# Tuning a minibinder against a Cohaesibacter DUF6129 protein

The target, a DUF6129 domain-containing protein from Cohaesibacter: MIDAALLDDVAGEVSAQGPGEEISAYLRSKWPKVHFTYCQDDDITTAQPIREHKTFNLYLVVGGEGCISFTSSEQTATGIVVAEVEEWEE

The starting 94-residue minibinder: GVHFSVEFSPEMLEKIRQAMEDKRKELGKKYLTESDVREIARELLKEVIANGYKDITIRPAKGMSVSPGDIYVAIQLMLNYMLEDAGLLETYNQ

Co-folded model of the target and the binder:
């Protein structure tokens, strides 16, 4: 379960470390039971972020059994996507 | 609610597994980085598009459509889940 407190803590770490490609490995070291993935936010068009920040967004996902889902449900999510927002290029 | 989902056929999961093994062998690495995974996902996306999406099932929420970017991230996620479950995904040490 990925709750609001965990999401706030993750967002704080991403803000402190920067939302670059290496962020997922860093987050994985801190929360080994949560699946983390990095992407660029402009790749995602069909999901809504659970957290919106100036330089990144967070999305909730569920993986397993040959299926990947983007979800709004904190209760079912097993992973977080950290999506980098490129402000200066937009 | 679910924004969208991607279901991977058993054939596609085997292609993903083989791509992971091949990349590790090519690079001489035990663990793959996020950059390595994104490279594999990009190549697999090209294959998925070329075969007309026959190896995946895309299920968007009502009234929505899914982009190639969404599919790219879904493939990347599947790779990460599979690699992490196998203990083959790099973790920022320590």
């Amino acid at each position: 379960m990925i709750d609001a407190a965990l999401l706030d803590d993750v967002a704080g770490e991403v803000s402190a470390q920067g939302p670059g490609e290496e962020i997922s490995a860093y987050l994985r070291s801190k929360w080994p039971k949560v699946h983390f993935t990095y992407c660029q936010d402009d790749d995602i068009t069909t999901a809504q972020p659970i957290r919106e920040h100036k330089t990144f967004n967070l999305y909730l996902v569920v993986g397993g059994e040959g299926c990947i889902s983007f979800t709004s449900s904190e209760q079912t999510a097993t992973g977080i996507v950290v999506a980098e927002v490129e402000e200066w290029e937009e | 609610g679910v924004h969208f989902s991607v279901e991977f056929s058993p054939e596609m999961l085997e292609k993903i597994r083989q791509a992971m093994e091949d990349k590790r062998k090519e690079l001489g690495k035990k663990y793959l980085t996020e950059s390595d995974v994104r490279e594999i996902a990009r190549e697999l996306l090209k294959e998925v598009i070329a075969n007309g999406y026959k190896d995946i099932t895309i299920r968007p929420a009502k009234g929505m459509s899914v982009s190639p970017g969404d599919i790219y991230v879904a493939i990347q996620l599947m790779l990460n889940y599979m690699l992490e479950d196998a203990g083959l995904l790099e973790t920022y040490n320590q």

The binder's first strand pairs with target residues G66 to S72. Its third helix lies across the target's sheet, while its second helix and tail reach toward target E21 to S29. All binding effects here, like the structures, are computed and would need experiments to confirm them. Each variant is built on the parent, the best design so far.

## S5A and R38Y

Problem: Binder strand residue S5 touches target S69, while R38, in helix 2, pairs with target E21 and touches target Y38. What would you expect S5A with R38Y to do to binding?

Solution: Probably weaken it, so the parent stays. Alanine keeps its contact, and tyrosine hydrogen-bonds to target S24 and the E21 backbone. The lost salt bridge may be responsible, though neither change is isolated.

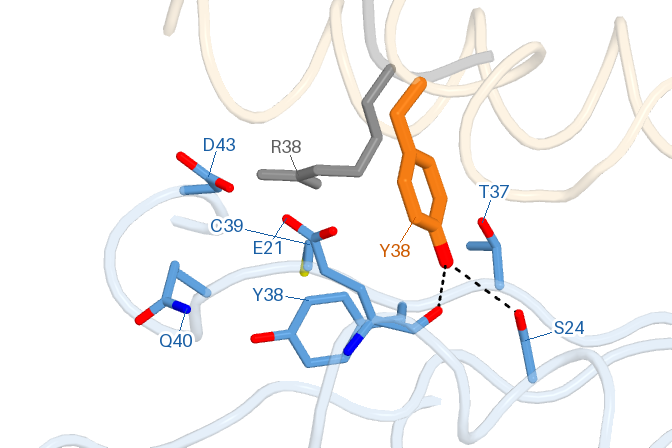
R38Y near target E21, S24 and Y38, with the old side chain gray, the new one orange and target residues blue. These views use one predicted model apiece and draw its polar contacts as dashes; the description keeps to bonds found in a majority of the models.

## G69Y

Problem: Binder G69, in helix 3, grazes target D43. Rate G69Y: helps, hurts, or neutral?

Solution: Neutral in the prediction, and not kept. The ring rests against target D43, perhaps offset by packing lost at binder R38 and S67.

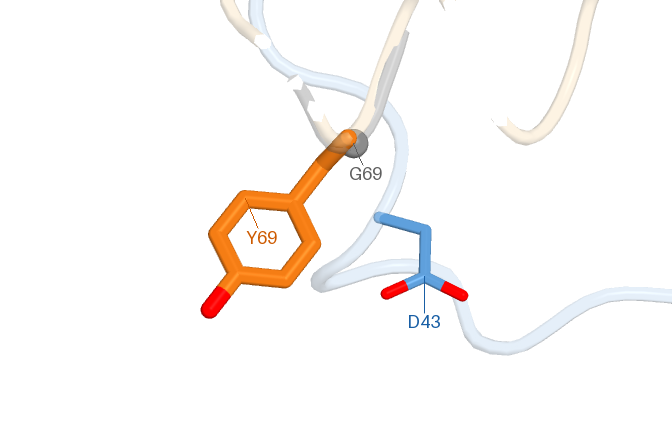
G69Y beside target D43.

## L77A

Problem: Binder L77, in helix 3, nestles among target T37, V61, I68, F70 and V81. Is binding impaired by L77A?

Solution: No, predicted binding is preserved, and the parent stays. Alanine reaches only target I68, but binder V73 picks up target V81 and binder N80 bonds to the target F36 backbone, possibly compensating.

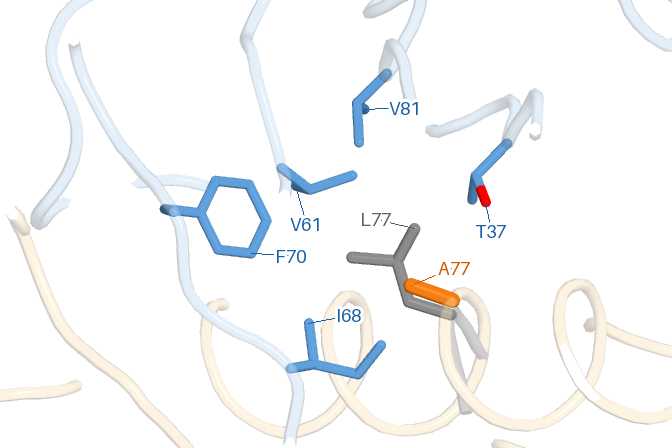
L77A among target T37, V61, I68, F70 and V81.

## V2I

Problem: Near the binder's N-terminus, V2 brushes target S69, F70 and T71. Would the V2I variant bind better or worse than the parent?

Solution: Neither; it is modelled as about the same and set aside. Isoleucine settles against target S69, apparently too small a gain to matter.

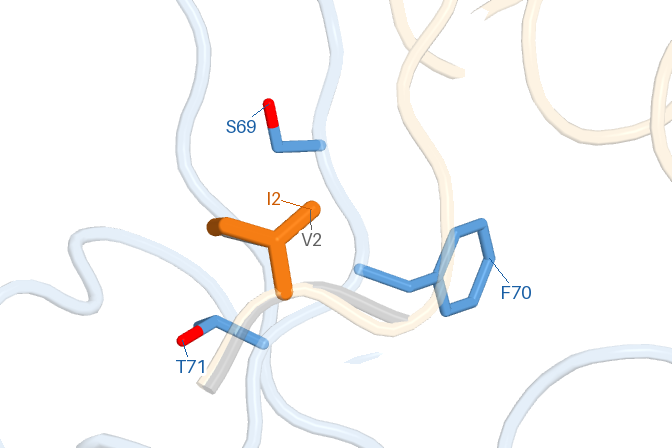
V2I beside target S69, F70 and T71.

## E7N and E90L

Problem: Binder strand residue E7 skims target G66 and C67, and tail residue E90 bonds through its backbone to target R28. Does the E7N, E90L variant bind more tightly or more loosely?

Solution: Neither; it is predicted to bind about as well, and is not kept. Asparagine touches target C67, and leucine retains the backbone bond, which needs no particular side chain.

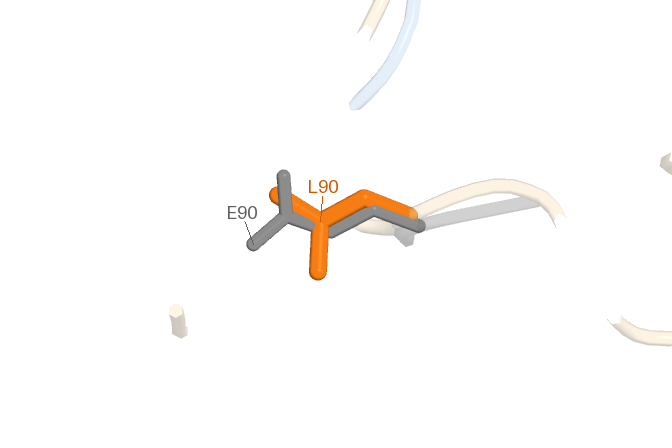
E90L, with no target residue close enough to draw.

## L13A and Y72V

Problem: Binder L13, in helix 1, touches target G66, and Y72, in helix 3, touches target D43. What, if anything, should L13A with Y72V do to binding?

Solution: Probably nothing, so the parent stays. Both contacts disappear, as do the salt bridges from binder E34 and R38 to target R28 and E21. Binder R38 pairs with target D43 instead, which may compensate.

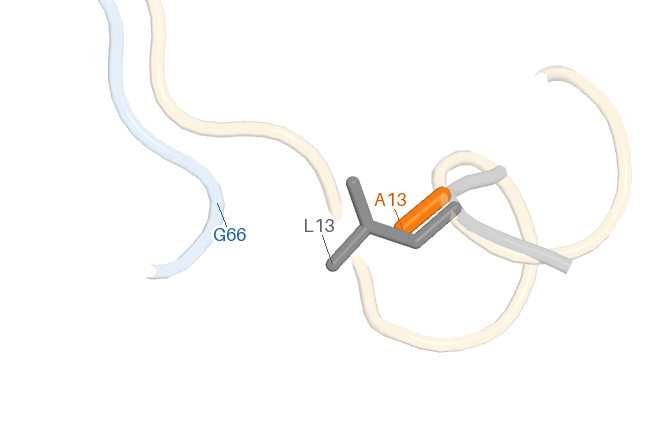
L13A near target G66.

## Y92F

Problem: In the binder's tail, Y92 leans on target Y26 and shares a backbone hydrogen bond with target A25. Does Y92F help, hurt, or neither?

Solution: Neither, by prediction, and it is not kept. The backbone bond goes, but phenylalanine lies against both residues, suggesting the hydroxyl is dispensable.

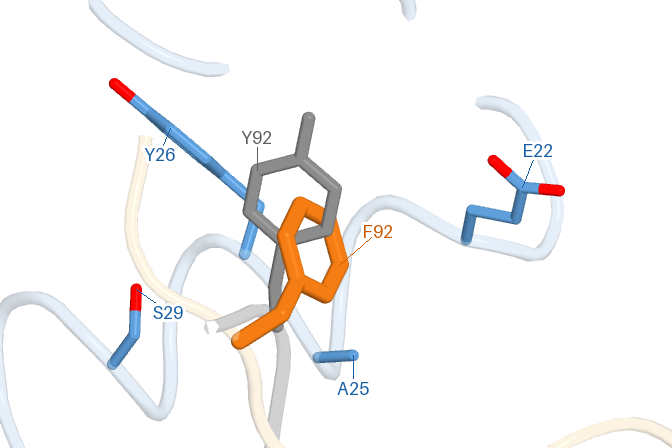
Y92F near target A25 and Y26.

## S35A

Problem: Binder S35, in helix 2, only just reaches target E21. Is binding impaired by S35A?

Solution: No, computed binding holds, and the parent stays. Alanine is equally peripheral, which probably explains the indifference.

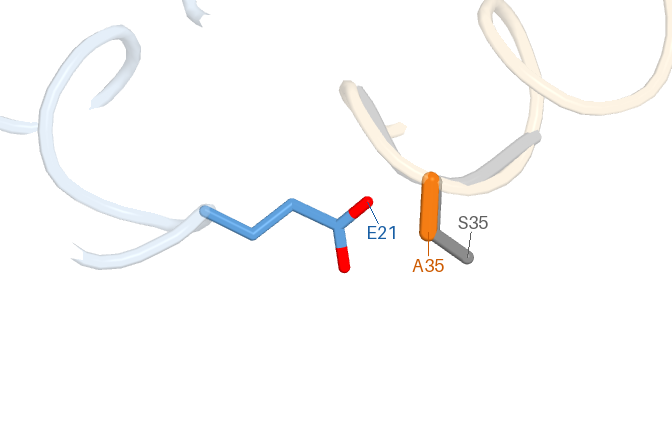
S35A near target E21.

## F8L and R38L

Problem: Binder strand residue F8 touches target I68 and pairs with the target G66 backbone. Binder R38 forms a salt bridge with target E21. Would F8L with R38L bind better or worse than the parent?

Solution: Far worse in the prediction, so both are dropped. Binder L8 keeps the backbone bond but loses target I68, and binder L38 touches target E21 without complementing its charge. Binder E34 and Q76 also release the target Y38 backbone. Removing arginine again looks costly, though F8L may contribute.

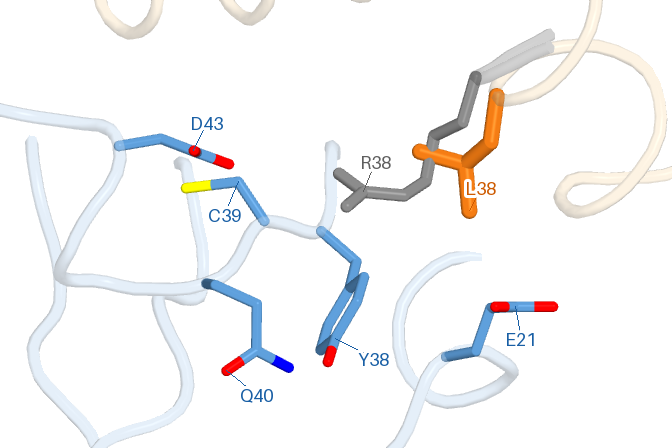
R38L near target E21, Y38 and D43.

## F4Y

Problem: Binder strand residue F4 sits against target T46 and F70, pairing with the latter's backbone. Does F4Y bind more tightly or more loosely?

Solution: Neither; modelled binding is similar, and the parent stays. Tyrosine keeps those contacts, so there seems to be room for its hydroxyl.

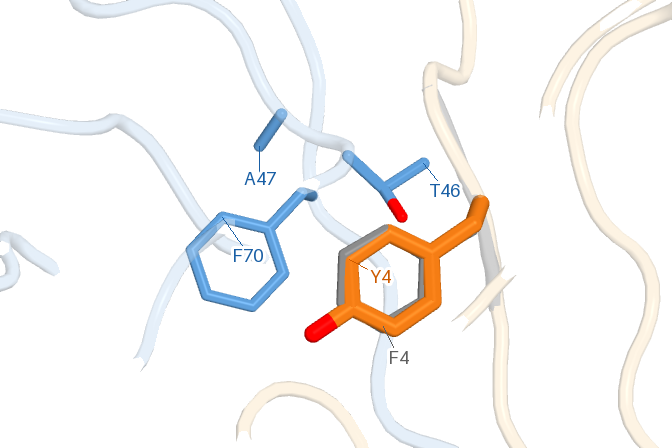
F4Y beside target T46, A47 and F70.

## S5P and E34Q

Problem: Binder S5 touches target S69. In helix 2, binder E34 pairs with target R28 and hydrogen-bonds to target S24 and the Y38 backbone. What would you expect S5P with E34Q to do to binding?

Solution: Probably weaken it, so neither is kept. Glutamine holds target S24 and touches E21 but loses R28 and Y38. Proline makes only glancing contact, and nearby binder H3 loses packing. Either the missing charge or proline's poor fit in strands could explain this.

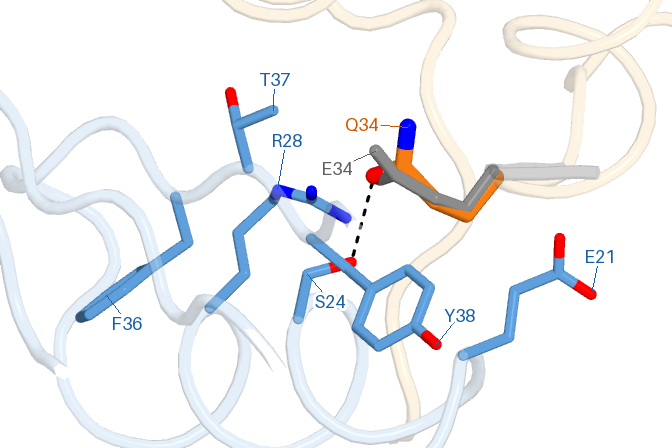
E34Q near target S24, R28 and Y38.

## S67T

Problem: Binder loop residue S67 touches and hydrogen-bonds to target T45. Rate S67T: helps, hurts, or neutral?

Solution: Neutral as computed, and the parent stays. Threonine preserves both interactions, presumably because it also carries a hydroxyl.

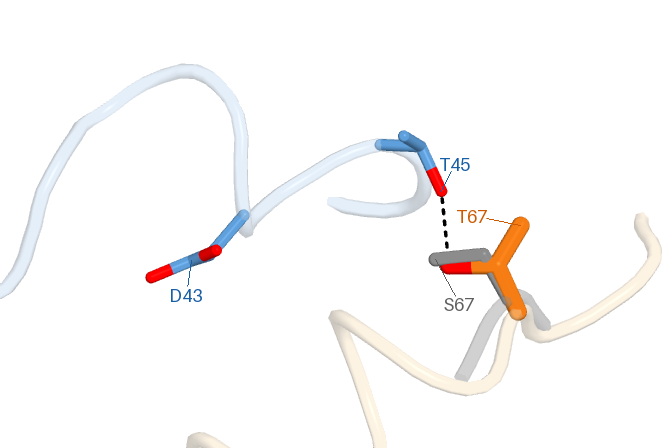
S67T near target D43 and T45.

## L89M

Problem: In the binder's tail, L89 rests on target R28. Is binding impaired by L89M?

Solution: Not at all; predicted binding is enhanced, and this variant becomes the parent. Methionine still touches target R28, while binder N80 bonds to the target F36 backbone and binder Y81 reaches target V61. A flexible, unbranched side chain may let helix 3 settle better.

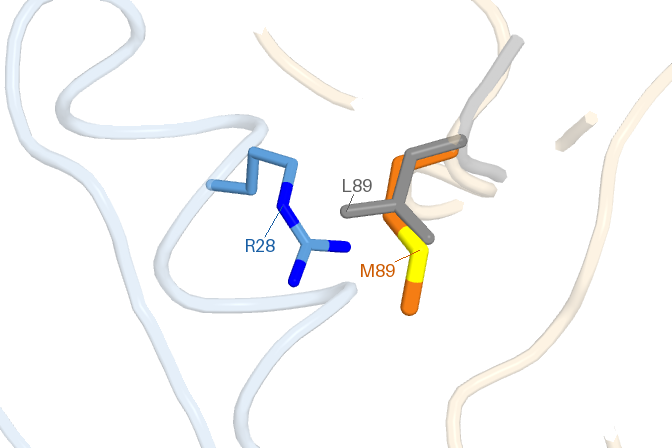
L89M beside target R28.

## E34W and A74R

Problem: Binder E34 now touches target E21, T37 and Y38, bonds to S24 and pairs with R28. Binder A74, in helix 3, grazes target I68. Would E34W with A74R bind better or worse than the parent?

Solution: Far worse, by prediction, so both are dropped. Tryptophan touches target E21 and Y38 but loses the polar links. Arginine lies against target I68 and F70, and binder G1 loses its backbone bonds. Removing one charge and placing another on a hydrophobic patch could both hurt.

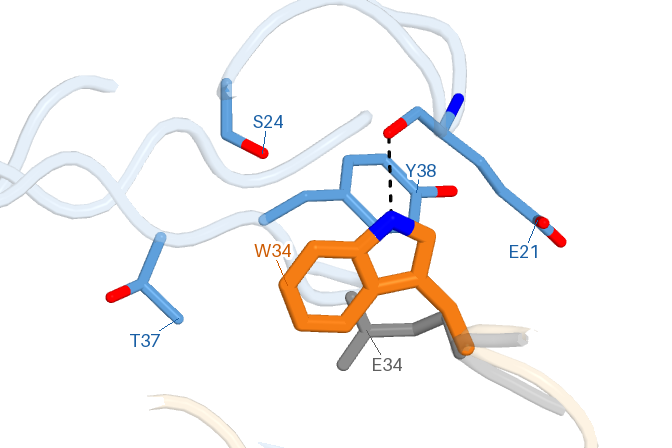
E34W near target E21, S24, T37 and Y38, with the old binder laid onto the new pose.

## L77T and L79M

Problem: In helix 3, binder L77 covers the patch around target V61, I68 and F70, while L79 has no lasting target contact. Does the L77T, L79M variant bind more tightly or more loosely?

Solution: More tightly in the prediction, making it the new parent. Threonine touches only target I68, methionine stays off the interface, and binder E84 gains a bond to the target F36 backbone. These contacts do not clearly explain the gain, and neither change can claim it alone.

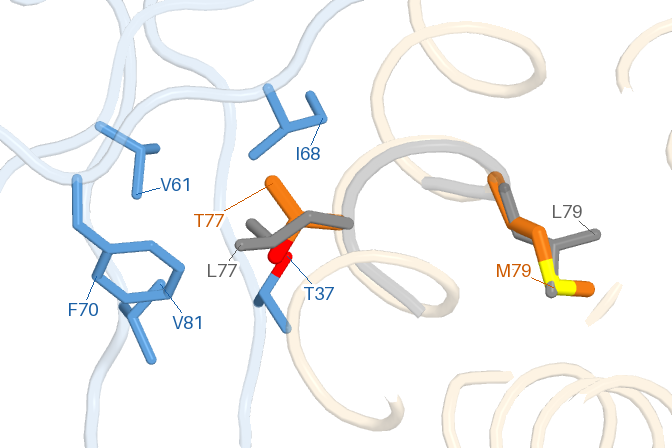
L77T and L79M, with target T37, V61, I68, F70 and V81.

## F4W and E34S

Problem: Binder F4 lies against target T46 and F70, and binder E34 engages target E21, S24, R28 and Y38. What should F4W with E34S do to binding?

Solution: Probably weaken it greatly, so the parent stays. Tryptophan keeps the old contacts, but serine holds only target S24, and binder Q76 loses target T37 and Y38. Losing glutamate is the likelier cause, although the larger ring may contribute.

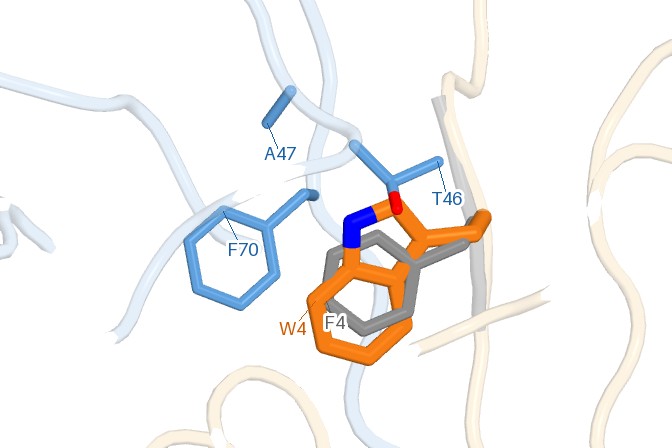
F4W beside target T46, A47 and F70.

## G1A and F4I

Problem: The binder's terminal G1 bonds through its backbone to target T71 and S72, and F4 touches target T46 and F70. Rate G1A with F4I: helps, hurts, or neutral?

Solution: Neutral as modelled, and not kept. Both positions retain their contacts, suggesting that binder position 4 need not be aromatic.

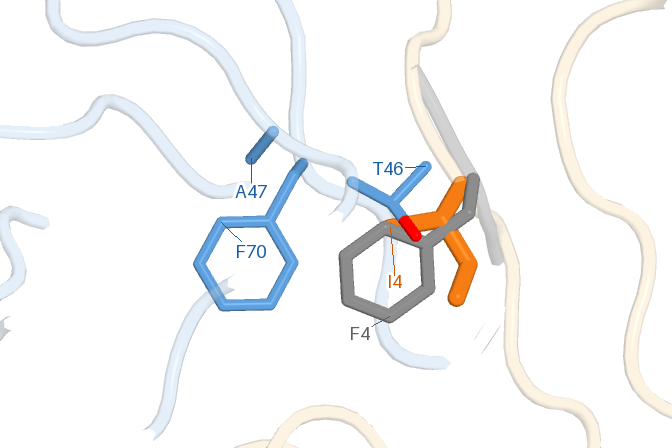
F4I beside target T46, A47 and F70.

## What this target wants

The best design carries L77T, L79M and L89M, and is predicted to bind better than the start, with a confidently modelled interface.

Its sequence: GVHFSVEFSPEMLEKIRQAMEDKRKELGKKYLTESDVREIARELLKEVIANGYKDITIRPAKGMSVSPGDIYVAIQTMMNYMLEDAGLMETYNQ

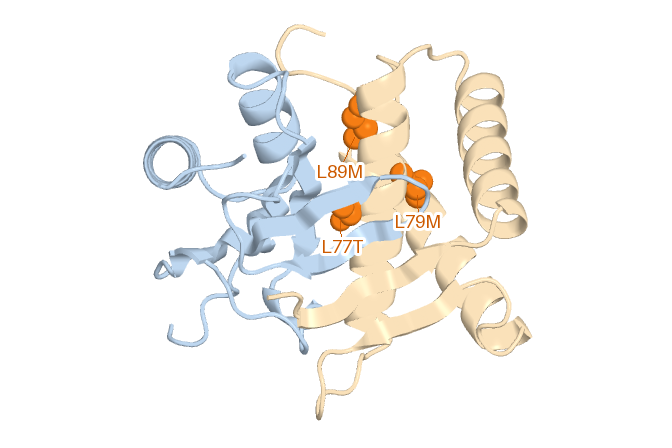
The final complex, with the target pale blue, the binder pale orange, and L77T, L79M and L89M as orange spheres.

The predictions favor a binder strand whose backbone pairs with target G66, I68 and F70, with phenylalanine, tyrosine or isoleucine at binder position 4. In helix 3, binder D70, Q76, N80, Y81 and E84 supply hydrogen bonds, while V73 and M78 supply hydrophobic packing, though none of these is varied.

They also favor keeping binder E34 and R38 opposite target R28 and E21. Every variant replacing either fares worse, although always alongside a second change. Methionine is preferred to leucine at binder position 89, and T77 with M79 is favored as a pair. Proline in the binder's pairing strand and arginine facing target I68 and F70 are probably best avoided, though neither is tested alone.